The target was a LytR/AlgR family response regulator transcription factor from Tellurirhabdus bombi, or possibly one domain of it. Its site, addressed here by an antibody Fv, comprised a largely hydrophobic helix face, neighbouring strands and a connecting loop.

Target sequence: MKKDILVYLTGEGNYTWLHYLDGNKHLTAQTLKFLQTLLPNYIRIHKSILVNPACIRMIRAFPDSLSGAVVLHDGTELPVSRRRWASMRGQLMRTHYSMKPAYS

Starting Fv: VH: QVQLVESGGGVVQPGRSLRLSCAASGFTLNSYHMHWVRQTTGKGLEWVAIIVKGSSSTYYADSVKGRLTISRDNSKNTLYLQMNSLRVEDTALYYCARLLVDDYGLPVGLDIWGQGTMVTVSS VL: DIQMTQSPSTLSASVGDRVTITCRASQSIGDFLAWYQQKPGKAPNLLIYKASNLESGVPSRFSGSGSGTEFTLTISSLQPDDFATYYCQQNADFLTFGQGTRVEIK

Modelled complex:
């Protein structure tokens, strides 16, 4: 019954990797688009990346390239696509992020 | 003990509205993704809508988007389908259904269904 | 859209027969396939999820197999209670149902 915290999802074609806080990964044949509909609080930061906002430590902006990244508590950096950065940076930058990983 | 019971079906003219209800017992609706699915003799089973567990987030099949609205009243443990601008092709037996998930929380099928409520749209 | 095609549409068999129903997906769905049984005047019942896992309370004469695009439901020895319509359903990308297979007892 104990399930570790789902941190982010990465899509490749019709398959999706689920990435957990303990470092475990799980591959599913379900699409990132479908799984996103079941995770309304998660943030689609890239065409292939959906992130649990409770697991974000900070946002890093790259003004020269008009882009940014999400930095997770373990130091992992996930790119925000240029198109999504343009539309989402205000939301991402004003969100208050915990200094500790979220627990469900 | 786990049960879903639909009600509110009837015969209506095109362009009219109807609201379906789905009362749940034996479990908390808000803890599960809930769906409406409809059935006709010509098209068989067709998914209609989902409301996401623990939220007000909803998604719809293209054939009903903008006309049908799924909602949930947690205090009554009841799911609703508001049906507006009804068309003849909306004639069907409407079921509410509960989504089964696996150990990863991934959807695998619909494990609890109601008995259905019939909607007939006839000019 | 992932389309699901069942065959046959109708099947006549005697009690005791081995019955096989097939379901084909228009693209790979891994093992994200469910089978439902529906008796006249009743709601569908989940029989099998994830291609091969029997739902609780389902008799062991039912089995499912397949992955990717091709799937089968097998009833090893048909019983009078198995007279019903069977549907497959993918849940890899939202939900799509096959058109159904009606099993008639001779």
């Amino acid at each position: 019954m104990k399930k570790d915290i789902l941190v982010y999802l990465t899509g490749e074609g019709n398959y999706t990797w689920l990435h957990y806080l303990d470092g475990n990964k799980h591959l599913t044949a379900q699409t990132l688009k479908f799984l996103q509909t079941l995770l309304p609080n998660y943030i689609r930061i890239h065409k292939s990346i959906l992130v649990n906002p409770a697991c974000i430590r900070m946002i890093r902006a790259f003004p020269d390239s008009l882009s940014g990244a999400v930095v997770l508590h373990d130091g992992t950096e996930l790119p925000v696509s240029r198109r999504r950065w343009a539309s989402m940076r205000g939301q991402l930058m004003r969100t208050h992020y915990s200094m500790k990983p979220a627990y469900s | 003990q786990v049960q879903l019971v639909e009600s509110g079906g009837g015969v209506v003219q095109p362009g009219r509205s109807l609201r379906l209800s789905c009362a749940a017992s034996g479990f908390t609706l808000n803890s599960y993704h809930m769906h409406w699915v409809r059935q006709t003799t010509g098209k068989g089973l067709e998914w209609v809508a989902i409301i996401v567990k623990g939220s007000s987030s909803t998604y719809y099949a293209d054939s009903v988007k903008g006309r049908l609205t799924i909602s949930r009243d947690n205090s009554k443990n009841t799911l609703y389908l508001q049906m507006n601008s009804l068309r003849v092709e909306d004639t069907a037996l409407y079921y509410c259904a509960r989504l089964l998930v696996d150990d990863y929380g991934l959807p695998v099928g619909l494990d609890i269904w109601g008995q259905g409520t019939m909607v007939t749209v006839s000019s | 859209d992932i389309q699901m095609t069942q065959s046959p549409s109708t099947l006549s068999a005697s009690v005791g027969d081995r019955v096989t129903i097939t379901c084909r997906a228009s693209q790979s769905i891994g093992d994200f396939l469910a089978w439902y049984q529906q008796k006249p005047g009743k709601a569908p019942n989940l029989l099998i999820y994830k291609a091969s896992n029997l739902e609780s309370g389902v008799p062991s004469r039912f089995s499912g197999s397949g992955s990717g695009t091709e799937f089968t439901l097998t009833i090893s020895s048909l019983q009078p209670d198995d007279f019903a319509t069977y549907y497959c359903q993918q849940n890899a990308d939202f939900l799509t149902f096959g058109q159904g297979t009606r099993v008639e007892i001779k």

Binder residues carry H: for the heavy chain or L: for the light chain, target residues have no prefix, and numbering is sequential along each chain. The helix presented F34, L35 and L38, the strands Y20, H26 and T28, and the loop A29, Q30 and T31. Every structure and effect on binding was computed, so each is presumably a fair guess, but none was measured. Each step began from the best design so far and was compared with it.

## Step 1: H:P107->R

In CDR-H3, H:P107 rested against Q30, F34 and L38, and its backbone hydrogen-bonded to Q30. With arginine there, the design came out far behind in the prediction. No reliable binding arrangement emerged, perhaps because a long, charged side chain suited this hydrophobic patch poorly.

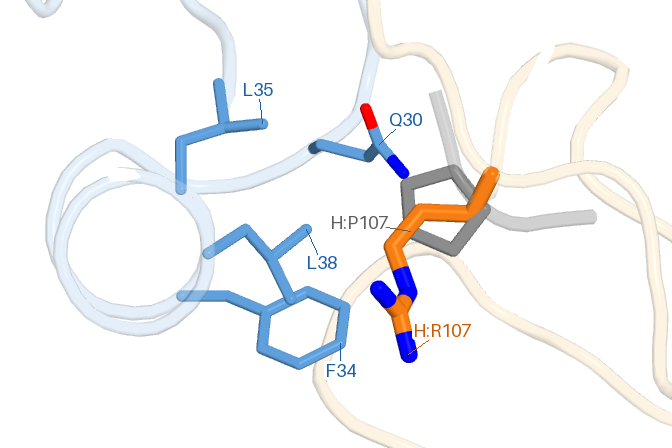
H:P107->R, with the old side chain gray, the new one orange, and target residues Q30, F34, L35 and L38 blue. These views use one predicted model apiece and draw its polar contacts as dashes; the description keeps to bonds found in a majority of the models.

## Step 2: H:S57->P

Proline replaced the CDR-H2 serine that touched P40. The prediction put this variant behind the starting design. The P40 contact survived, so the contacts did not explain the loss, though proline may have constrained the loop unfavorably.

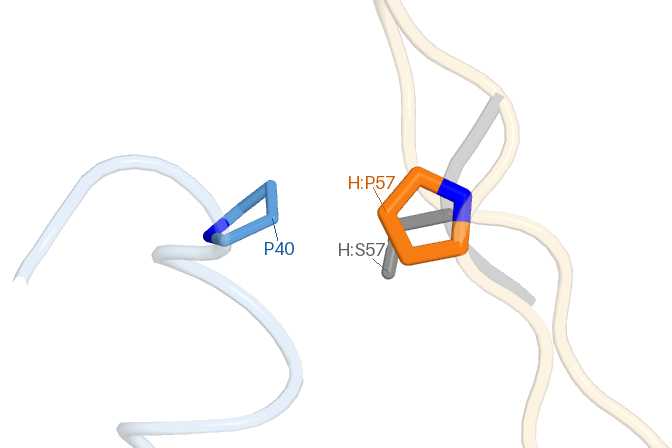
H:S57->P beside target residue P40.

## Step 3: H:L106->Y

H:L106 in CDR-H3, which bridged strand residue T28 and helix residue L35, became tyrosine. The variant fell far behind in the prediction. It could not be placed on the target with confidence, possibly because the ring was too large for that space.

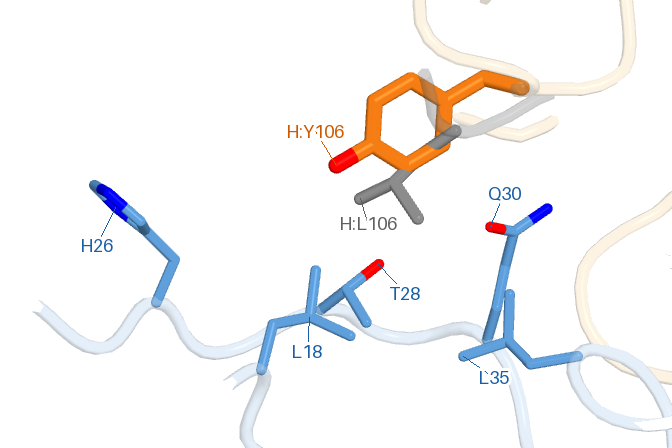
H:L106->Y among target residues L18, H26, T28, Q30 and L35.

## Step 4: H:L106->Q

The same leucine, lying against T28 and L35, was exchanged for glutamine. This left the design far behind in the prediction. The modelled complex was uncertain, but since glutamine is close to leucine in size, lost hydrophobicity was a likely cause.

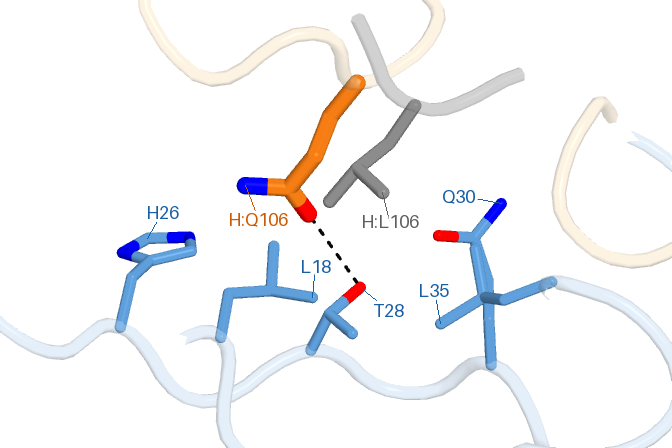
H:L106->Q with target residues L18, H26, T28, Q30 and L35.

## Step 5: L:F32->W

Tryptophan took the place of L:F32, a CDR-L1 residue lying across T28, A29 and Q30. The replacement came out behind in the prediction. The indole still touched A29 and Q30 and now hydrogen-bonded to T28, but its bulk may have cost more than that bond returned.

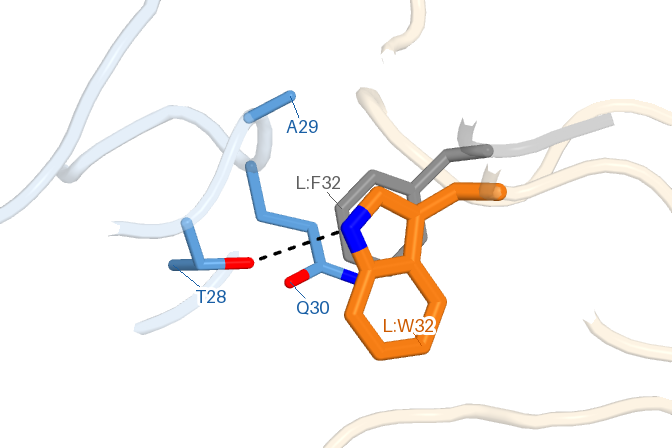
L:F32->W beside target residues T28, A29 and Q30.

## Step 6: H:V52->Y/H:S57->F

Two CDR-H2 residues became aromatic together: H:V52, which touched L38 and P40, and H:S57, which touched P40. In the prediction, the pair landed far behind the starting design. No dependable pose was found. Crowding near the helix end was plausible, although neither replacement could be blamed individually.

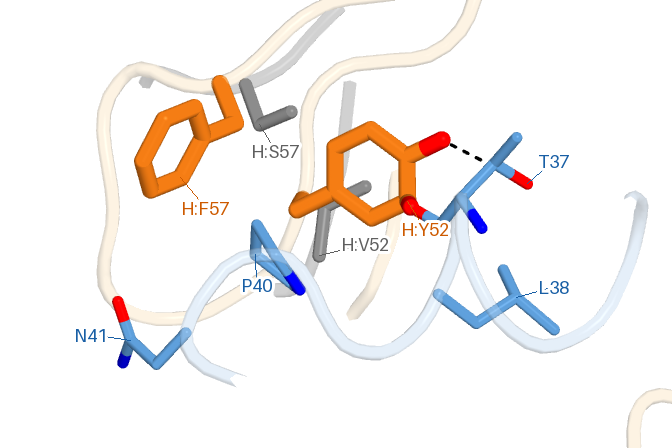
H:V52->Y/H:S57->F with target residues T37, L38, P40 and N41.

## Step 7: H:P107->M

Methionine was tried in place of the proline that met Q30, F34 and L38. It came out far behind in the prediction. The binding geometry was unresolved, and the loss suggested that hydrophobicity alone could not substitute for proline's compact ring.

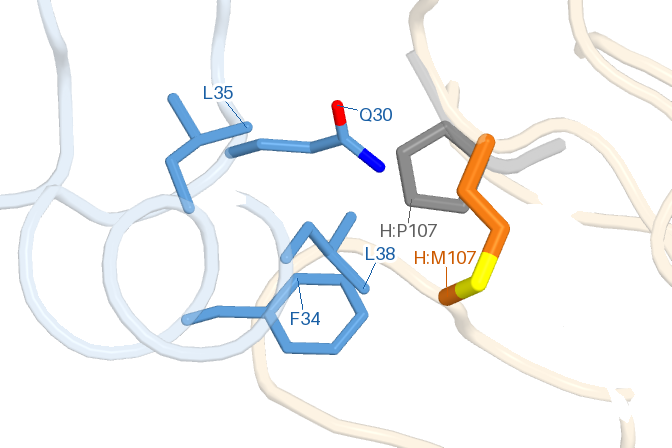
H:P107->M facing target residues Q30, F34, L35 and L38.

## Step 8: H:K53->R

H:K53 in CDR-H2, which had no persistent contact with the target, became arginine. The two designs came out about level in the prediction, and lysine was retained. Arginine likewise found no lasting partner, consistent with a conservative change outside the interface. Elsewhere, H:L106 gained contact with L18 without evident benefit.

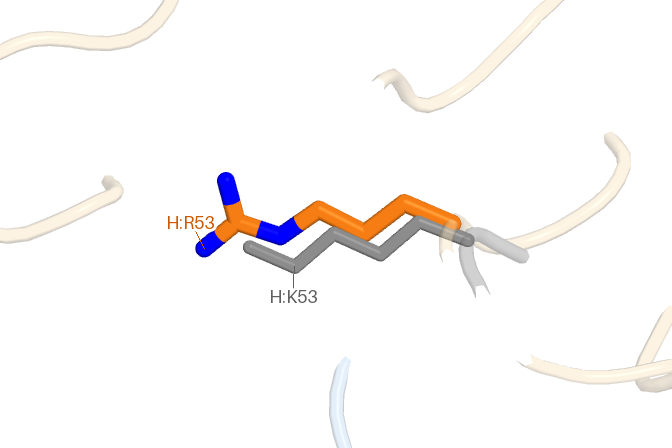
H:K53->R, with no target residue near enough to be drawn.

## Step 9: H:P107->L

Leucine offered a branched side chain where H:P107 lay against Q30, F34 and L38. The prediction placed it far behind proline. With no trustworthy pose, the reason remained an inference: the loop may have needed proline's restricted backbone.

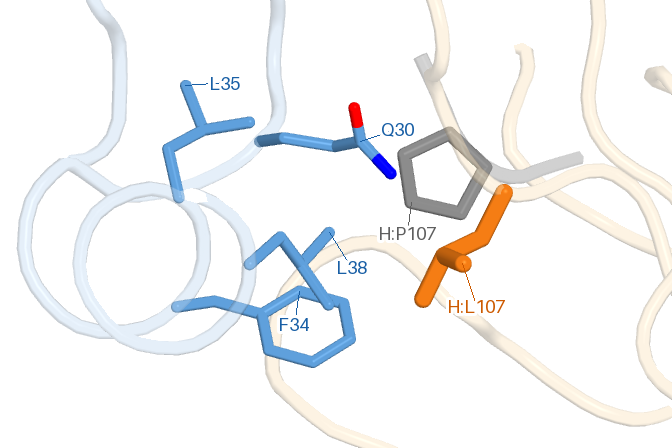
H:P107->L near target residues Q30, F34, L35 and L38.

## Step 10: H:P107->Y

Tyrosine brought an aromatic ring to the proline's place beside Q30, F34 and L38. This design trailed far behind in the prediction. It kept the backbone hydrogen bond to Q30 and the F34 contact, but no longer packed against Q30 or L38, while H:L106 traded L35 for L18. The larger ring seemed to disturb how the loop sat on the helix.

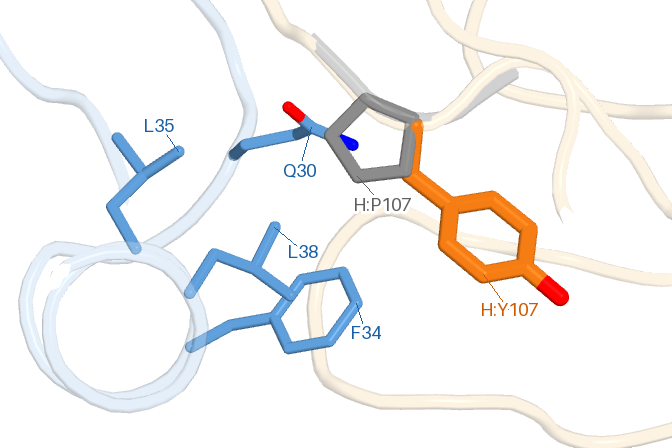
H:P107->Y with target residues Q30, F34, L35 and L38.

## Step 11: L:F32->H

Histidine replaced the phenylalanine covering T28, A29 and Q30. The variant came out ahead in the prediction and became the best design so far. L:H32 stayed against A29 and Q30 and formed hydrogen bonds to T28 and Q30. A smaller, more polar side chain probably suited this polar stretch better than phenylalanine or tryptophan.

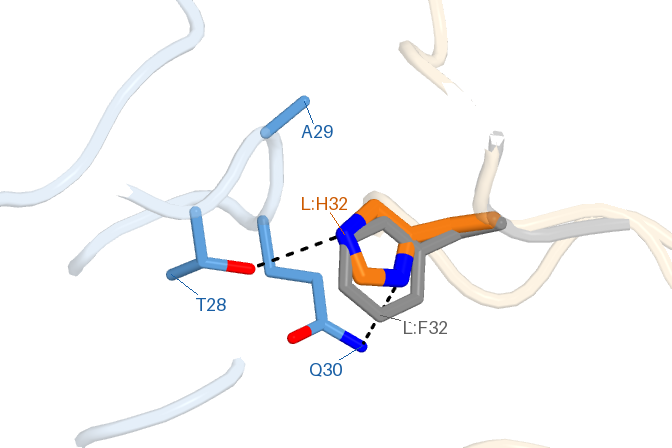
L:F32->H beside target residues T28, A29 and Q30.

## Step 12: H:D103->Y/L:E55->Q

Two acidic residues were replaced in the design carrying L:H32. H:D103 in CDR-H3 touched M1, whereas L:E55 in CDR-L2 made no consistent target contact. Together the replacements moved ahead in the prediction, and both were carried forward. H:Y103 lay against M1 and K2 and formed a backbone-to-backbone hydrogen bond with K2, while L:Q55 remained unengaged. A closer fit to the target's N-terminus was a plausible reason, but removing negative charge could also have mattered, and neither replacement was tested alone.

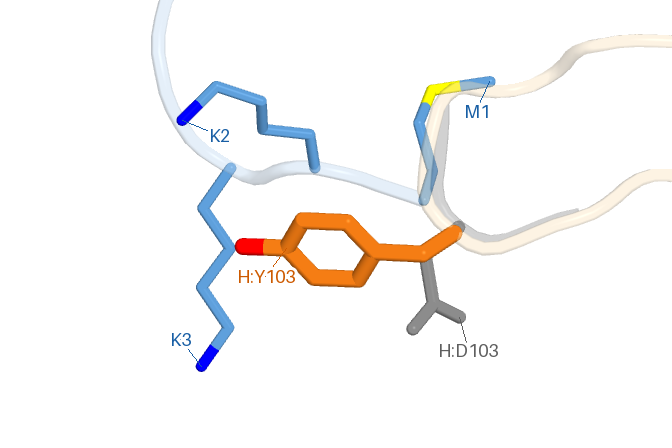
H:D103->Y with target residues M1, K2 and K3.

## Step 13: L:H32->K

Lysine replaced the histidine that touched A29 and Q30 and hydrogen-bonded to T28 and Q30. The prediction put lysine ahead, making this the best design so far. L:K32 kept the packing against A29 and Q30 but lost the hydrogen bonds, so the contacts did not explain the gain. A slender, polar side chain, perhaps helped by positive charge, may have mattered more than those bonds.

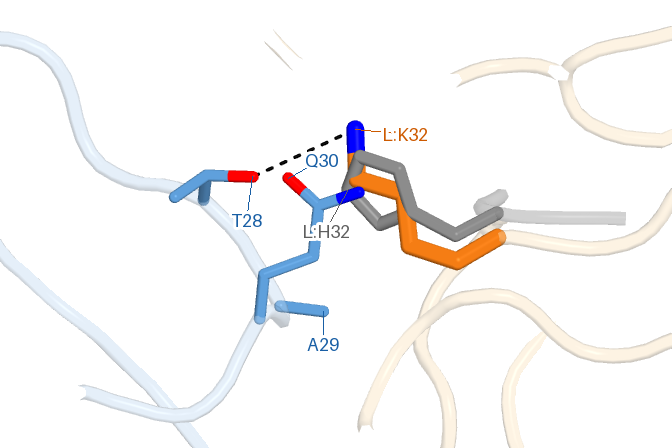
L:H32->K against target residues T28, A29 and Q30.

## Step 14: H:L106->Q

Glutamine was tried in the updated design, where H:L106 touched L18, T28 and L35. The result lay far behind in the prediction. H:Q106 hydrogen-bonded to T28 but gave up leucine's packing. H:Y103 and H:Y104 also lost their contacts with K2, including the backbone bond from H:Y103, suggesting that leucine helped position the surrounding loop.

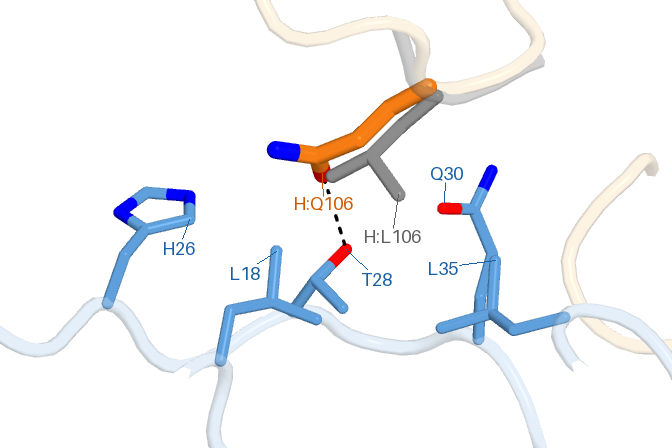
H:L106->Q amid target residues L18, H26, T28, Q30 and L35.

## Step 15: H:L106->Y

In that same background, tyrosine replaced the leucine lodged against L18, T28 and L35. It came out far behind in the prediction. As in step 3, no convincing complex emerged, consistent with a space too confined for tyrosine or too hydrophobic for its hydroxyl.

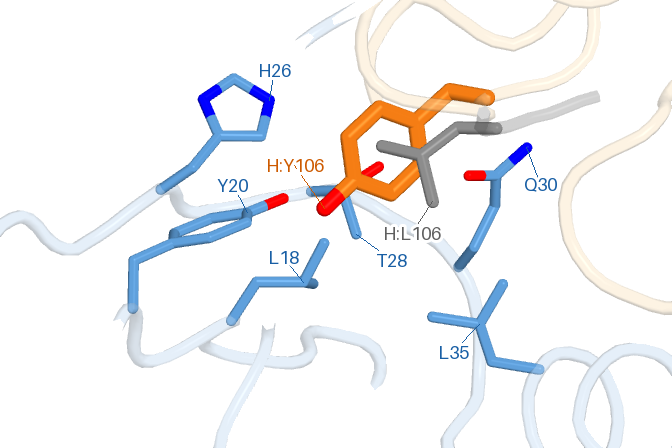
H:L106->Y laid onto the earlier design's pose, with target residues L18, Y20, H26, T28, Q30 and L35.

## What the predictions favored

The best design overall came from step 13. It carried H:D103->Y/L:F32->K/L:E55->Q and finished far ahead of the start in the prediction, with a confidently modelled interface.

Final Fv: VH: QVQLVESGGGVVQPGRSLRLSCAASGFTLNSYHMHWVRQTTGKGLEWVAIIVKGSSSTYYADSVKGRLTISRDNSKNTLYLQMNSLRVEDTALYYCARLLVDYYGLPVGLDIWGQGTMVTVSS VL: DIQMTQSPSTLSASVGDRVTITCRASQSIGDKLAWYQQKPGKAPNLLIYKASNLQSGVPSRFSGSGSGTEFTLTISSLQPDDFATYYCQQNADFLTFGQGTRVEIK

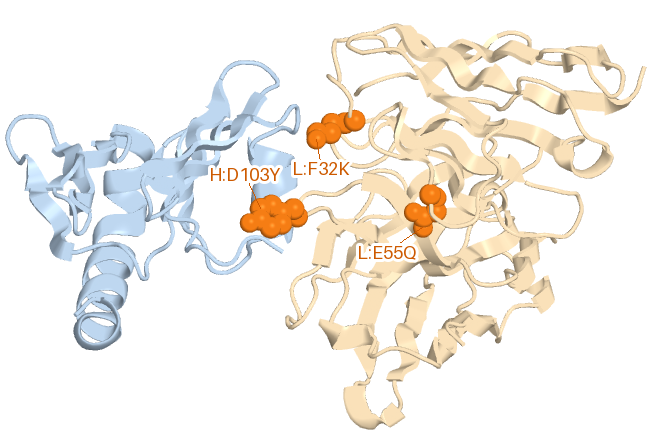
The whole final complex, with the target pale blue, the binder pale orange and the side chains that differ from the start as orange spheres.

The predictions favored a compact hydrophobic centre in CDR-H3: H:L106 against L18, T28 and L35, and H:P107 against F34 and L38, with its backbone bonded to Q30. Alongside, H:Y104 covered K2, Y20 and H26, and H:Y103, favored jointly with L:Q55, engaged the N-terminus. At L:32, lysine was preferred, then histidine, over the larger aromatic rings.

Several unvaried residues supported the modelled interface, though their preferences went untested. L:N91, L:A92 and L:D93 hydrogen-bonded to the loop at Q30 and T31, L:Q27 bonded to N14, and L:F94, H:H33 and H:Y59 lined the helix.

The changes to avoid were glutamine or tyrosine at H:106, larger side chains at H:107, tryptophan at L:32, proline at H:57, and paired aromatics at H:52 and H:57. Above all, the predictions favored keeping leucine and proline seated between strands and helix, with polar partners along the target's loop.